Client: The target is the LexA repressor DNA-binding domain-containing protein from Streptomyces sp. L-9-10, and the binder is a nanobody, with both chains numbered sequentially. Every structure and every binding effect we discuss is calculated; none has been measured in a laboratory.

Target sequence: MPRGLSDEYLAFLSAVYVRVVEVGQRAPIQDLEQVTGTKQATLKGHLRAARQRGFLTKVEGKAGGQLTDKAHNILKRIQPGGTTAEDAR

Starting nanobody: EVQLVESGGGLVQPGGSLRLSCAASDYPFNLYTIGWYRQAPGKGREFVAAIAGGGKANYADSVKGRFTISRDNSKNTVYLQMNSLRAEDTAVYYCAASTYVRPDLYYWGQGTQVTVSS

Structure prediction before any mutation:
Amino acid sequence: MPRGLSDEYLAFLSAVYVRVVEVGQRAPIQDLEQVTGTKQATLKGHLRAARQRGFLTKVEGKAGGQLTDKAHNILKRIQPGGTTAEDAR
Amino acid sequence: EVQLVESGGGLVQPGGSLRLSCAASDYPFNLYTIGWYRQAPGKGREFVAAIAGGGKANYADSVKGRFTISRDNSKNTVYLQMNSLRAEDTAVYYCAASTYVRPDLYYWGQGTQVTVSS
Repeated sequence: MPRGLSDEYLAFLSAVYVRVVEVGQRAPIQDLEQVTGTKQATLKGHLRAARQRGFLTKVEGKAGGQLTDKAHNILKRIQPGGTTAEDAR
Repeated sequence: EVQLVESGGGLVQPGGSLRLSCAASDYPFNLYTIGWYRQAPGKGREFVAAIAGGGKANYADSVKGRFTISRDNSKNTVYLQMNSLRAEDTAVYYCAASTYVRPDLYYWGQGTQVTVSS
């Protein structure tokens, strides 16, 4: 059962959030709720923690941000890579 | 890296049912979309069903109405209930995990055999 606020969780959640914003959807937090199954109020707190703990940068006045080097380093360790369904043949 | 273990495969008569399970490593499970793919001899892997962390499911047309995918995030497990099985459903069934960040890349389990034969 995930604990919610580990470095690994926050880095991963930040990466999902950046991608959700990049896709250009109108309600990034609502979309993040659909993707993760975590309530919007909780996600807002988690994203604030991610910014405070140095995983996600802040964009003044709007949604988004960029992953920091700290987040990238954690993600390399926990997401080394996968294969496509075609290549898995 | 996420690790997946499938179980529940077996031999069943046409019209029968099986329930497959996919147990995942203790990771932020809810951040992964978990799906099932299948591979018959001599063919590529074919999408069967997938379920997002929030519970939204989608299915291949060939299994709609017969298969149901579900997840229990407290147990890090995804299930595939397969009803009204047909010979064409015979395949190795693979559990796969992907993320919204790289939705075309999958982490695969080892597979479980499903054989539908009279």

The first round pairs D104→L with Y106→D, both in the binder's CDR3. How does it fare?

Consultant: It is a predicted loss, so the starting design remains the baseline. There, the binder's D104 sits only loosely near the target's T83 and T84, while Y106 pairs backbone to backbone with T83 and lays its ring against T84. With both replacements the model can't place the binder reliably, so no new contacts can be read. One inference is that aspartate's negative charge suits position 106 poorly, but the round doesn't separate the two changes.

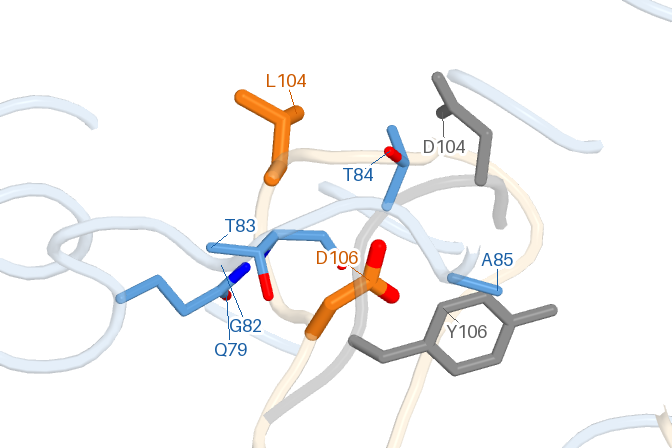
D104→L and Y106→D laid onto the earlier pose, near target residues T83 and T84, with old side chains gray, new ones orange and the target blue. In every panel, a dashed line is a polar contact in that particular model; the description keeps to bonds found in a majority of the models.

Client: Next is V101→Y + Y107→I, again in CDR3. V101 touches the target's A15 and V16, and Y107 lies over G81 and G82. What happens?

Consultant: A predicted gain, and this pair becomes the baseline. The binder's Y101 still covers A15 and V16, but now also reaches F12 and R19 and hydrogen-bonds to Q79. I107 gives up the tyrosine's hydrogen bond to the backbone of G81 and is left with little contact, though the binder's R102 picks up a bond to that same backbone. The likely reason for the gain is tyrosine's larger, aromatic side chain at 101.

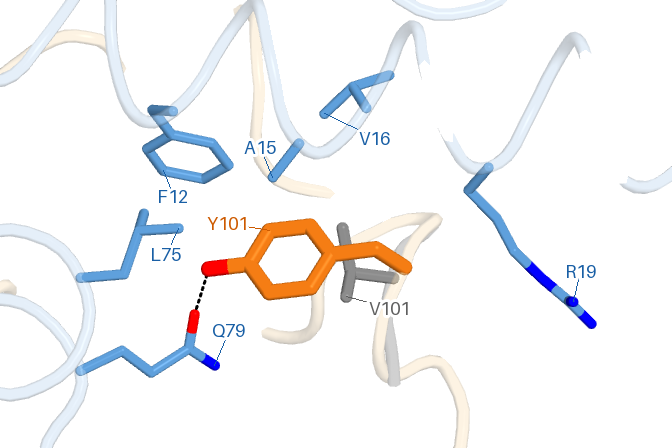
V101→Y beside the target's F12, A15, V16, R19 and Q79.

Client: Then Y100→F + Y101→V. Y100 is the CDR3 residue set among the target's V16, R19, V20, V23 and V35. Does it need its hydroxyl?

Consultant: The round is a predicted loss, and the baseline stays, but it can't settle that question alone. F100 keeps every one of those neighbors except V16. V101 retreats to A15 and V16, losing F12, R19 and the hydrogen bond to Q79. R102's bond to G81 goes too, while L105 gains contact with G82. Valine's smaller size at 101 probably contributes.

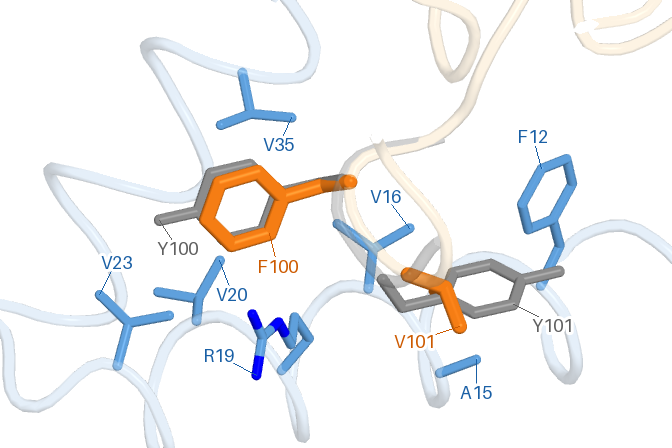
Y100→F and Y101→V facing the target's F12, V16, R19, V20, V23 and V35.

Client: What about P28→F + Y106→M? P28 is in CDR1, against the target's Y9 and F12.

Consultant: No real change is predicted, so the baseline stands. F28 keeps Y9 and F12 and adds E8, while M106 preserves the backbone pairing with T83, which doesn't depend on the side chain. The binder's R102 loses its bond to G81. Perhaps the bulkier phenylalanine's extra contact is offset elsewhere, but the contacts don't say where.

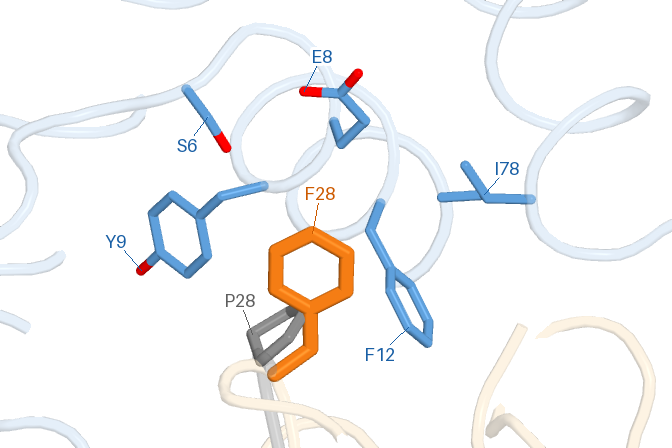
P28→F beside the target's E8, Y9 and F12.

Client: The next round takes Y32→M in CDR1 with G53→S in CDR2. Y32 rests on the target's F12, and G53 shares a backbone-to-backbone hydrogen bond with V35.

Consultant: That is a large predicted loss; the baseline is unchanged. The variant has no dependable placement on the target, so neither contact can be followed. Methionine gives up the aromatic ring that meets F12, and serine adds a side chain where glycine has none. Either could matter, and nothing here tells them apart.

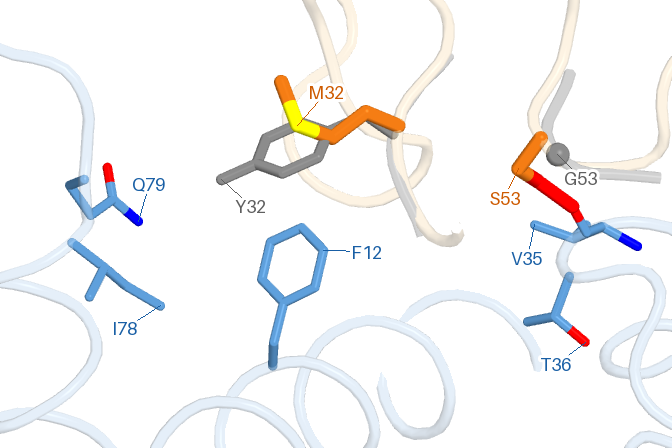
Y32→M and G53→S near the target's F12 and V35.

Client: Now two leucines in CDR3: Y101→L + Y106→L. Can a greasy side chain do tyrosine's work at 101?

Consultant: Not in this pairing: a predicted loss, with no change to the baseline. L101 holds on to F12, A15 and V16 but drops R19 and the hydrogen bond to Q79. L106 keeps its backbone pairing with T83 and gains A85, and I107 reaches P80. Against that, Y32 loses F12, L105 loses T83 and R102 loses G81. Leucine lacks tyrosine's polar hydroxyl, which may be part of the cost.

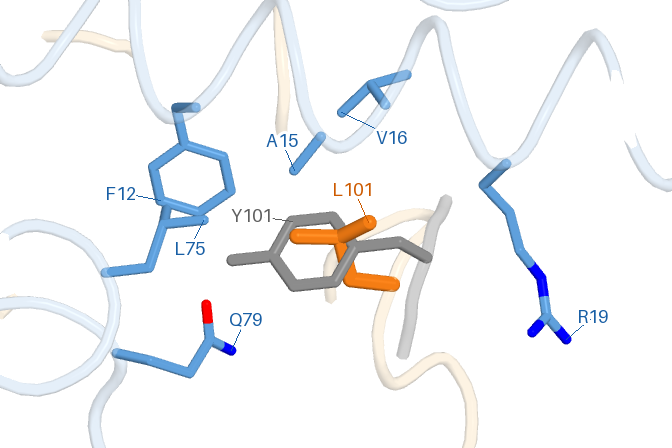
Y101→L beside the target's F12, A15, V16, R19 and Q79.

Client: L31→P + G54→D, then. L31 is the CDR1 residue nestled among the target's Y9, F12, L13 and T36; G54, in CDR2, bonds backbone to backbone with Q34 and V35.

Consultant: The prediction is a large loss, and the baseline holds. Once again the complex can't be modelled with confidence, so the fate of those contacts is unknown. Proline is smaller than leucine, and aspartate puts a charged side chain where glycine has none. Both are plausible culprits, and they aren't separated.

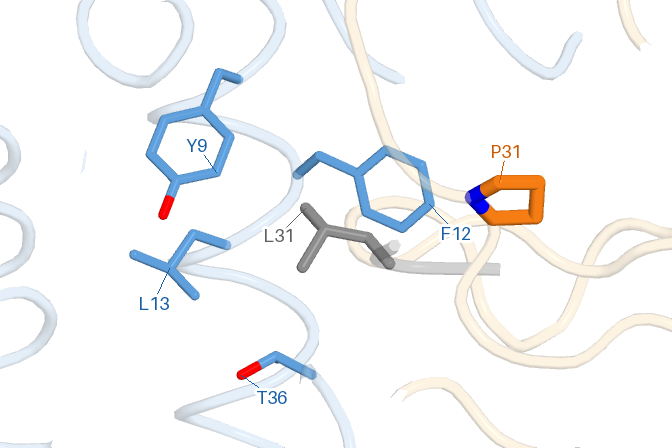
L31→P laid onto the earlier pose, by the target's Y9, F12, L13 and T36.

Client: A gentler change at the same CDR1 position comes with a bolder one in CDR3: L31→I + Y100→R.

Consultant: Another large predicted loss, so the baseline is kept. The model finds no trustworthy arrangement for this variant. My inference points to arginine: it brings a positive charge into a pocket lined by the target's V16, V20, V23 and V35, beside R19, which is itself positive. Still, isoleucine was changed in the same step and can't be cleared.

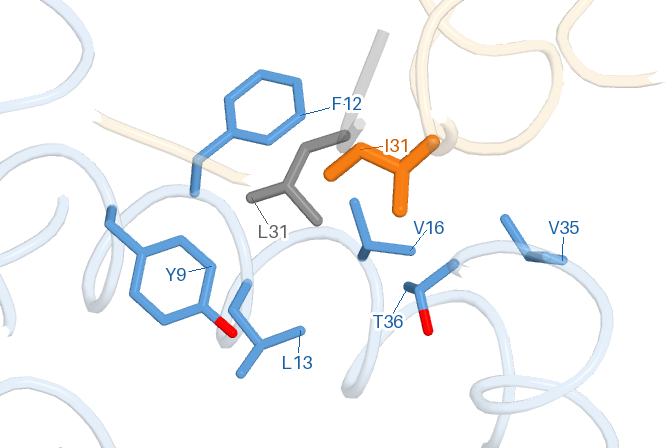
L31→I beside the target's Y9, F12, L13 and T36.

Client: Let's return to 28 and 106 with P28→A + Y106→H.

Consultant: This one is a predicted gain, and it becomes the new baseline. On paper it looks like less contact: A28 touches F12 but no longer Y9, R102 loses its bond to G81, and L105 loses T83. H106 keeps the backbone pairing with T83. So the contacts don't explain the improvement, and the credit can't be divided between the two replacements.

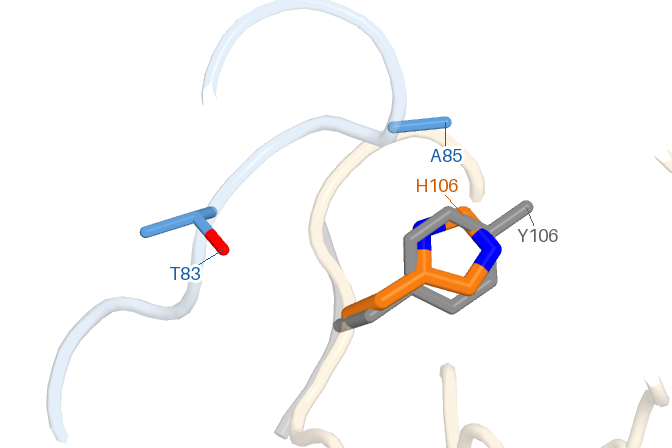
Y106→H beside the target's T83 and A85.

Client: Y101→L + H106→Y restores tyrosine at 106 and tries leucine at 101 again.

Consultant: A large loss is predicted, and the baseline stays put. L101 still touches F12, A15, V16 and R19, but without the hydrogen bond to Q79. Y106 keeps its backbone pairing, and L105 regains T83. Losing tyrosine's polar group at 101 may hurt, yet such modest contact changes don't account for so large a drop.

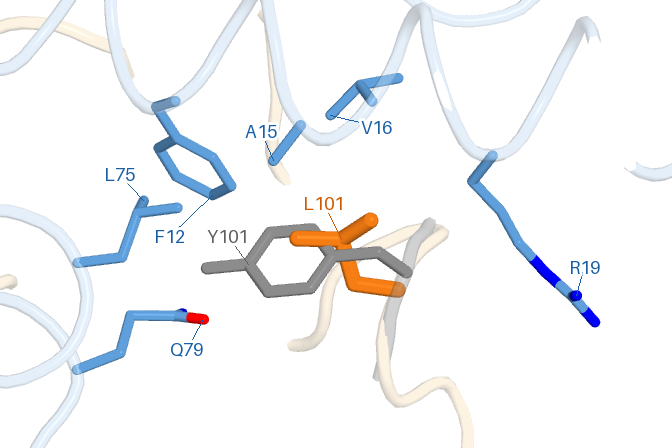
Y101→L beside the target's F12, A15, V16, R19 and Q79.

Client: Two CDR1 replacements next: Y27→L + L31→V. In the baseline Y27 lies against the target's E8 and Y9.

Consultant: The predicted loss is large, and the baseline doesn't move. No reliable pose emerges, so the new contacts are unknown. Leucine removes an aromatic ring at 27, and valine is shorter than leucine at 31, which could leave the patch around Y9 and F12 less well filled. The two effects remain tangled.

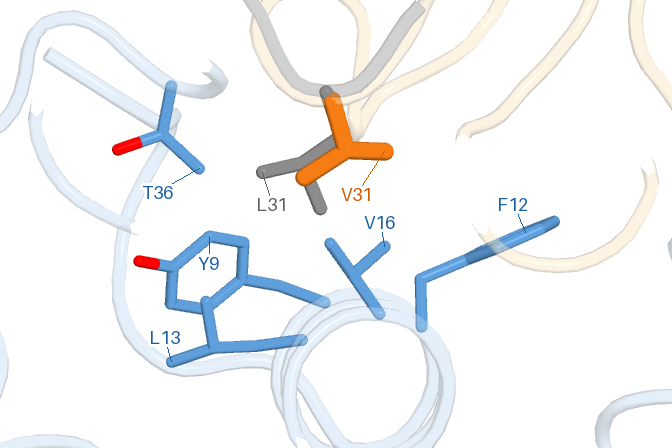
L31→V beside the target's Y9, F12, L13 and T36.

Client: And G53→N + R102→E? R102 now has only light contact with the target's Q79 and G81.

Consultant: It comes out as a large predicted loss, leaving the baseline alone. The variant isn't placed with any confidence. Asparagine adds bulk at the glycine that pairs with V35, and glutamate reverses the charge at 102. Since R102 contributes little contact, the glycine is the likelier weak point, but that is only an inference.

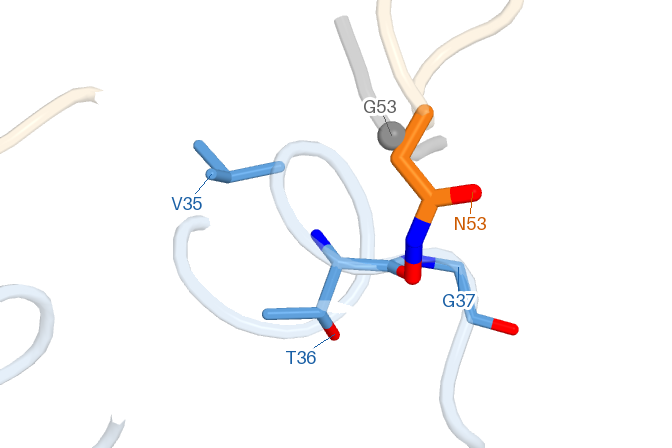
G53→N near the target's V35, T36 and G37.

Client: Would large aromatics help CDR2? The round is A52→F + G53→F, with A52 just grazing the target's V35.

Consultant: They don't: a large loss is predicted, and the baseline remains. The model can't settle the binder on the target. Two big rings replace one tiny side chain and one that is absent, so crowding near V35 is a reasonable guess, though which ring is worse stays open.

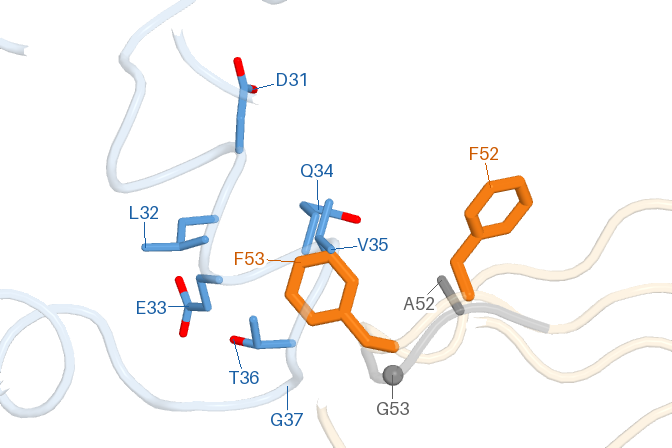
A52→F and G53→F laid onto the earlier pose, near the target's Q34, V35 and T36.

Client: Y32→S + L105→R changes CDR1 and CDR3 together. L105 touches the target's G82.

Consultant: Here too the predicted loss is large, with the baseline retained. The pose is again too uncertain to read. Serine removes the ring that meets F12, while arginine swaps a greasy side chain for a charged one beside G82. Either change could be to blame.

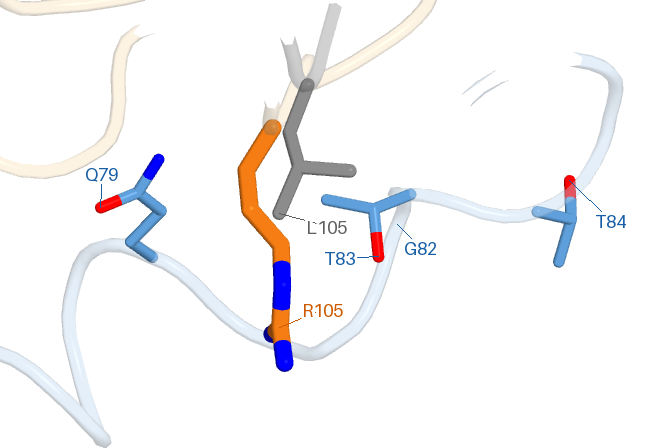
L105→R near the target's Q79, G82, T83 and T84.

Client: What if 27 stays aromatic? Y27→W goes with G53→L.

Consultant: Keeping a ring at 27 doesn't rescue the round; it is a large predicted loss, and the baseline is unaltered. No credible placement results. Tryptophan is bigger than tyrosine, and leucine is yet another side chain at the glycine facing V35. The second is the more natural suspect, without being proven.

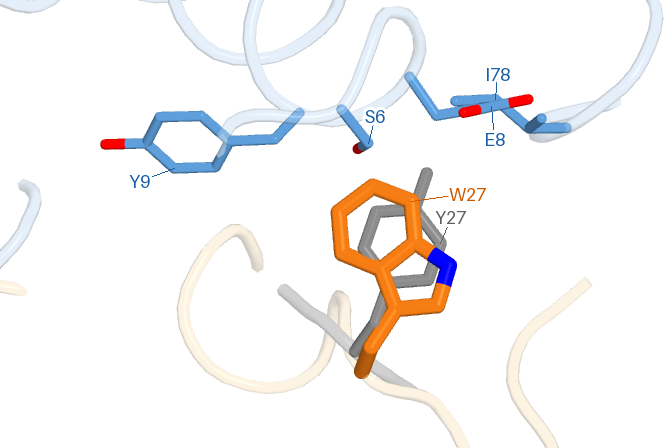
Y27→W laid onto the earlier pose, beside the target's E8, Y9 and I78.

Client: R102→Q + I107→N makes two CDR3 positions polar and uncharged. I107 has no steady contact in the baseline.

Consultant: That brings a predicted gain, and the pair joins the baseline. Q102 loses even the arginine's light touch on Q79 and G81, while N107 comes loosely near G81 and G82. A polar side chain may simply suit a poorly buried spot better than isoleucine does, but the contacts explain little, and the two replacements share the credit.

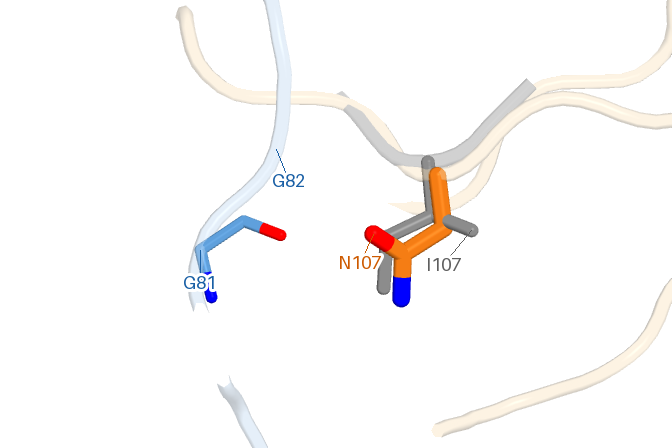
I107→N near the target's G81 and G82.

Client: Now for tryptophan in CDR3, twice: Y100→W + L105→W.

Consultant: A large predicted loss, so the baseline stays, even though this variant can be placed. W100 keeps R19, V20, V23 and V35 but loses V16. W105 holds G82 and adds Q79, and Y101 swaps V16 for L75. Meanwhile the framework residues Y37 and W108 both lose the target's A85. Tryptophan's extra size may be disturbing neighboring contacts, from one position or both.

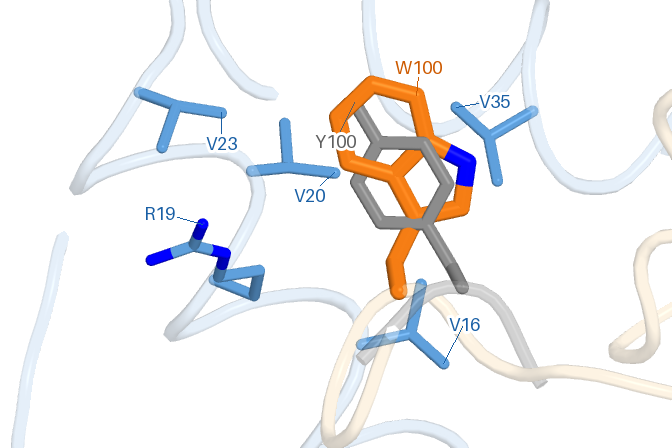
Y100→W among the target's V16, R19, V20, V23 and V35.

Client: And Y27→L + L31→I, back in CDR1?

Consultant: The prediction is a large loss, and the baseline is kept. With no dependable pose, the contacts with E8, Y9, F12, L13 and T36 can't be traced. Isoleucine matches leucine in size and greasiness, so the missing aromatic ring at 27 is a fair suspect, but the shape change at 31 isn't excluded.

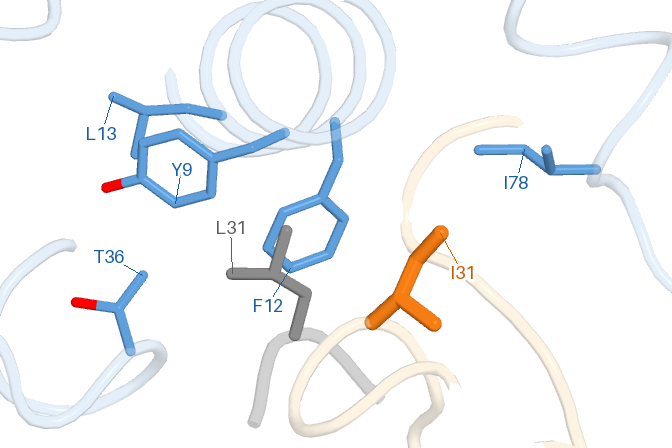
L31→I beside the target's Y9, F12, L13 and T36.

Client: Which design is the overall best, then?

Consultant: The baseline carrying P28→A, V101→Y, R102→Q, Y106→H and Y107→N, a large predicted gain over the start.

Final nanobody: EVQLVESGGGLVQPGGSLRLSCAASDYAFNLYTIGWYRQAPGKGREFVAAIAGGGKANYADSVKGRFTISRDNSKNTVYLQMNSLRAEDTAVYYCAASTYYQPDLHNWGQGTQVTVSS

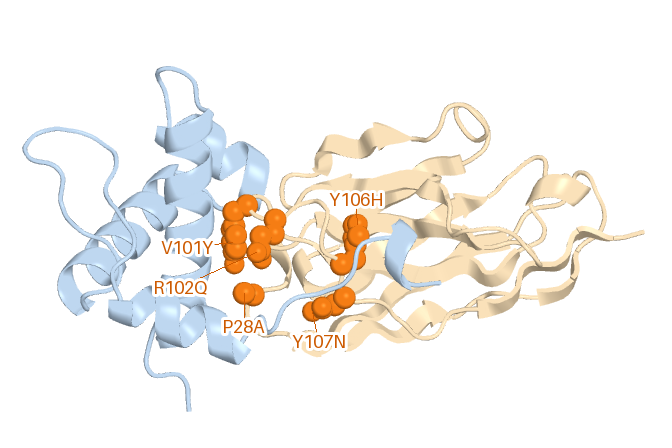
The whole final complex, with the target pale blue, the binder pale orange and the changed side chains as orange spheres.

Client: What does this target want from a binder?

Consultant: The predictions favor a greasy, aromatic-rich surface around the target's F12. In CDR3, tyrosine at 100 fills the pocket formed by V16, R19, V20, V23 and V35; phenylalanine, tryptophan and arginine all sit in losing rounds, arginine with the clearest chemical objection. Tyrosine is also favored at 101, where valine and leucine lose.

In CDR1, keep Y27, L31 and Y32, which cover E8, Y9, F12, L13 and T36. Every replacement tried there falls in a losing round, always with a partner, so the evidence is suggestive. Position 28 is more forgiving, and alanine belongs to a winning pair.

In CDR2, leave G53 and G54 without side chains, since their backbones bond to Q34 and V35. Serine, asparagine, phenylalanine and leucine at 53 all accompany large losses, as does aspartate at 54.

At 106 the backbone pairing with T83 survives several side chains, with histidine in the best design; aspartate is best avoided. Keep leucine at 105, as arginine and tryptophan both appear in losing rounds. At 102 and 107, glutamine and asparagine are favored together despite scant contact. N30, T99, Y37, R45 and W108 also touch the target but were never varied, so keeping them is caution, not a tested lesson.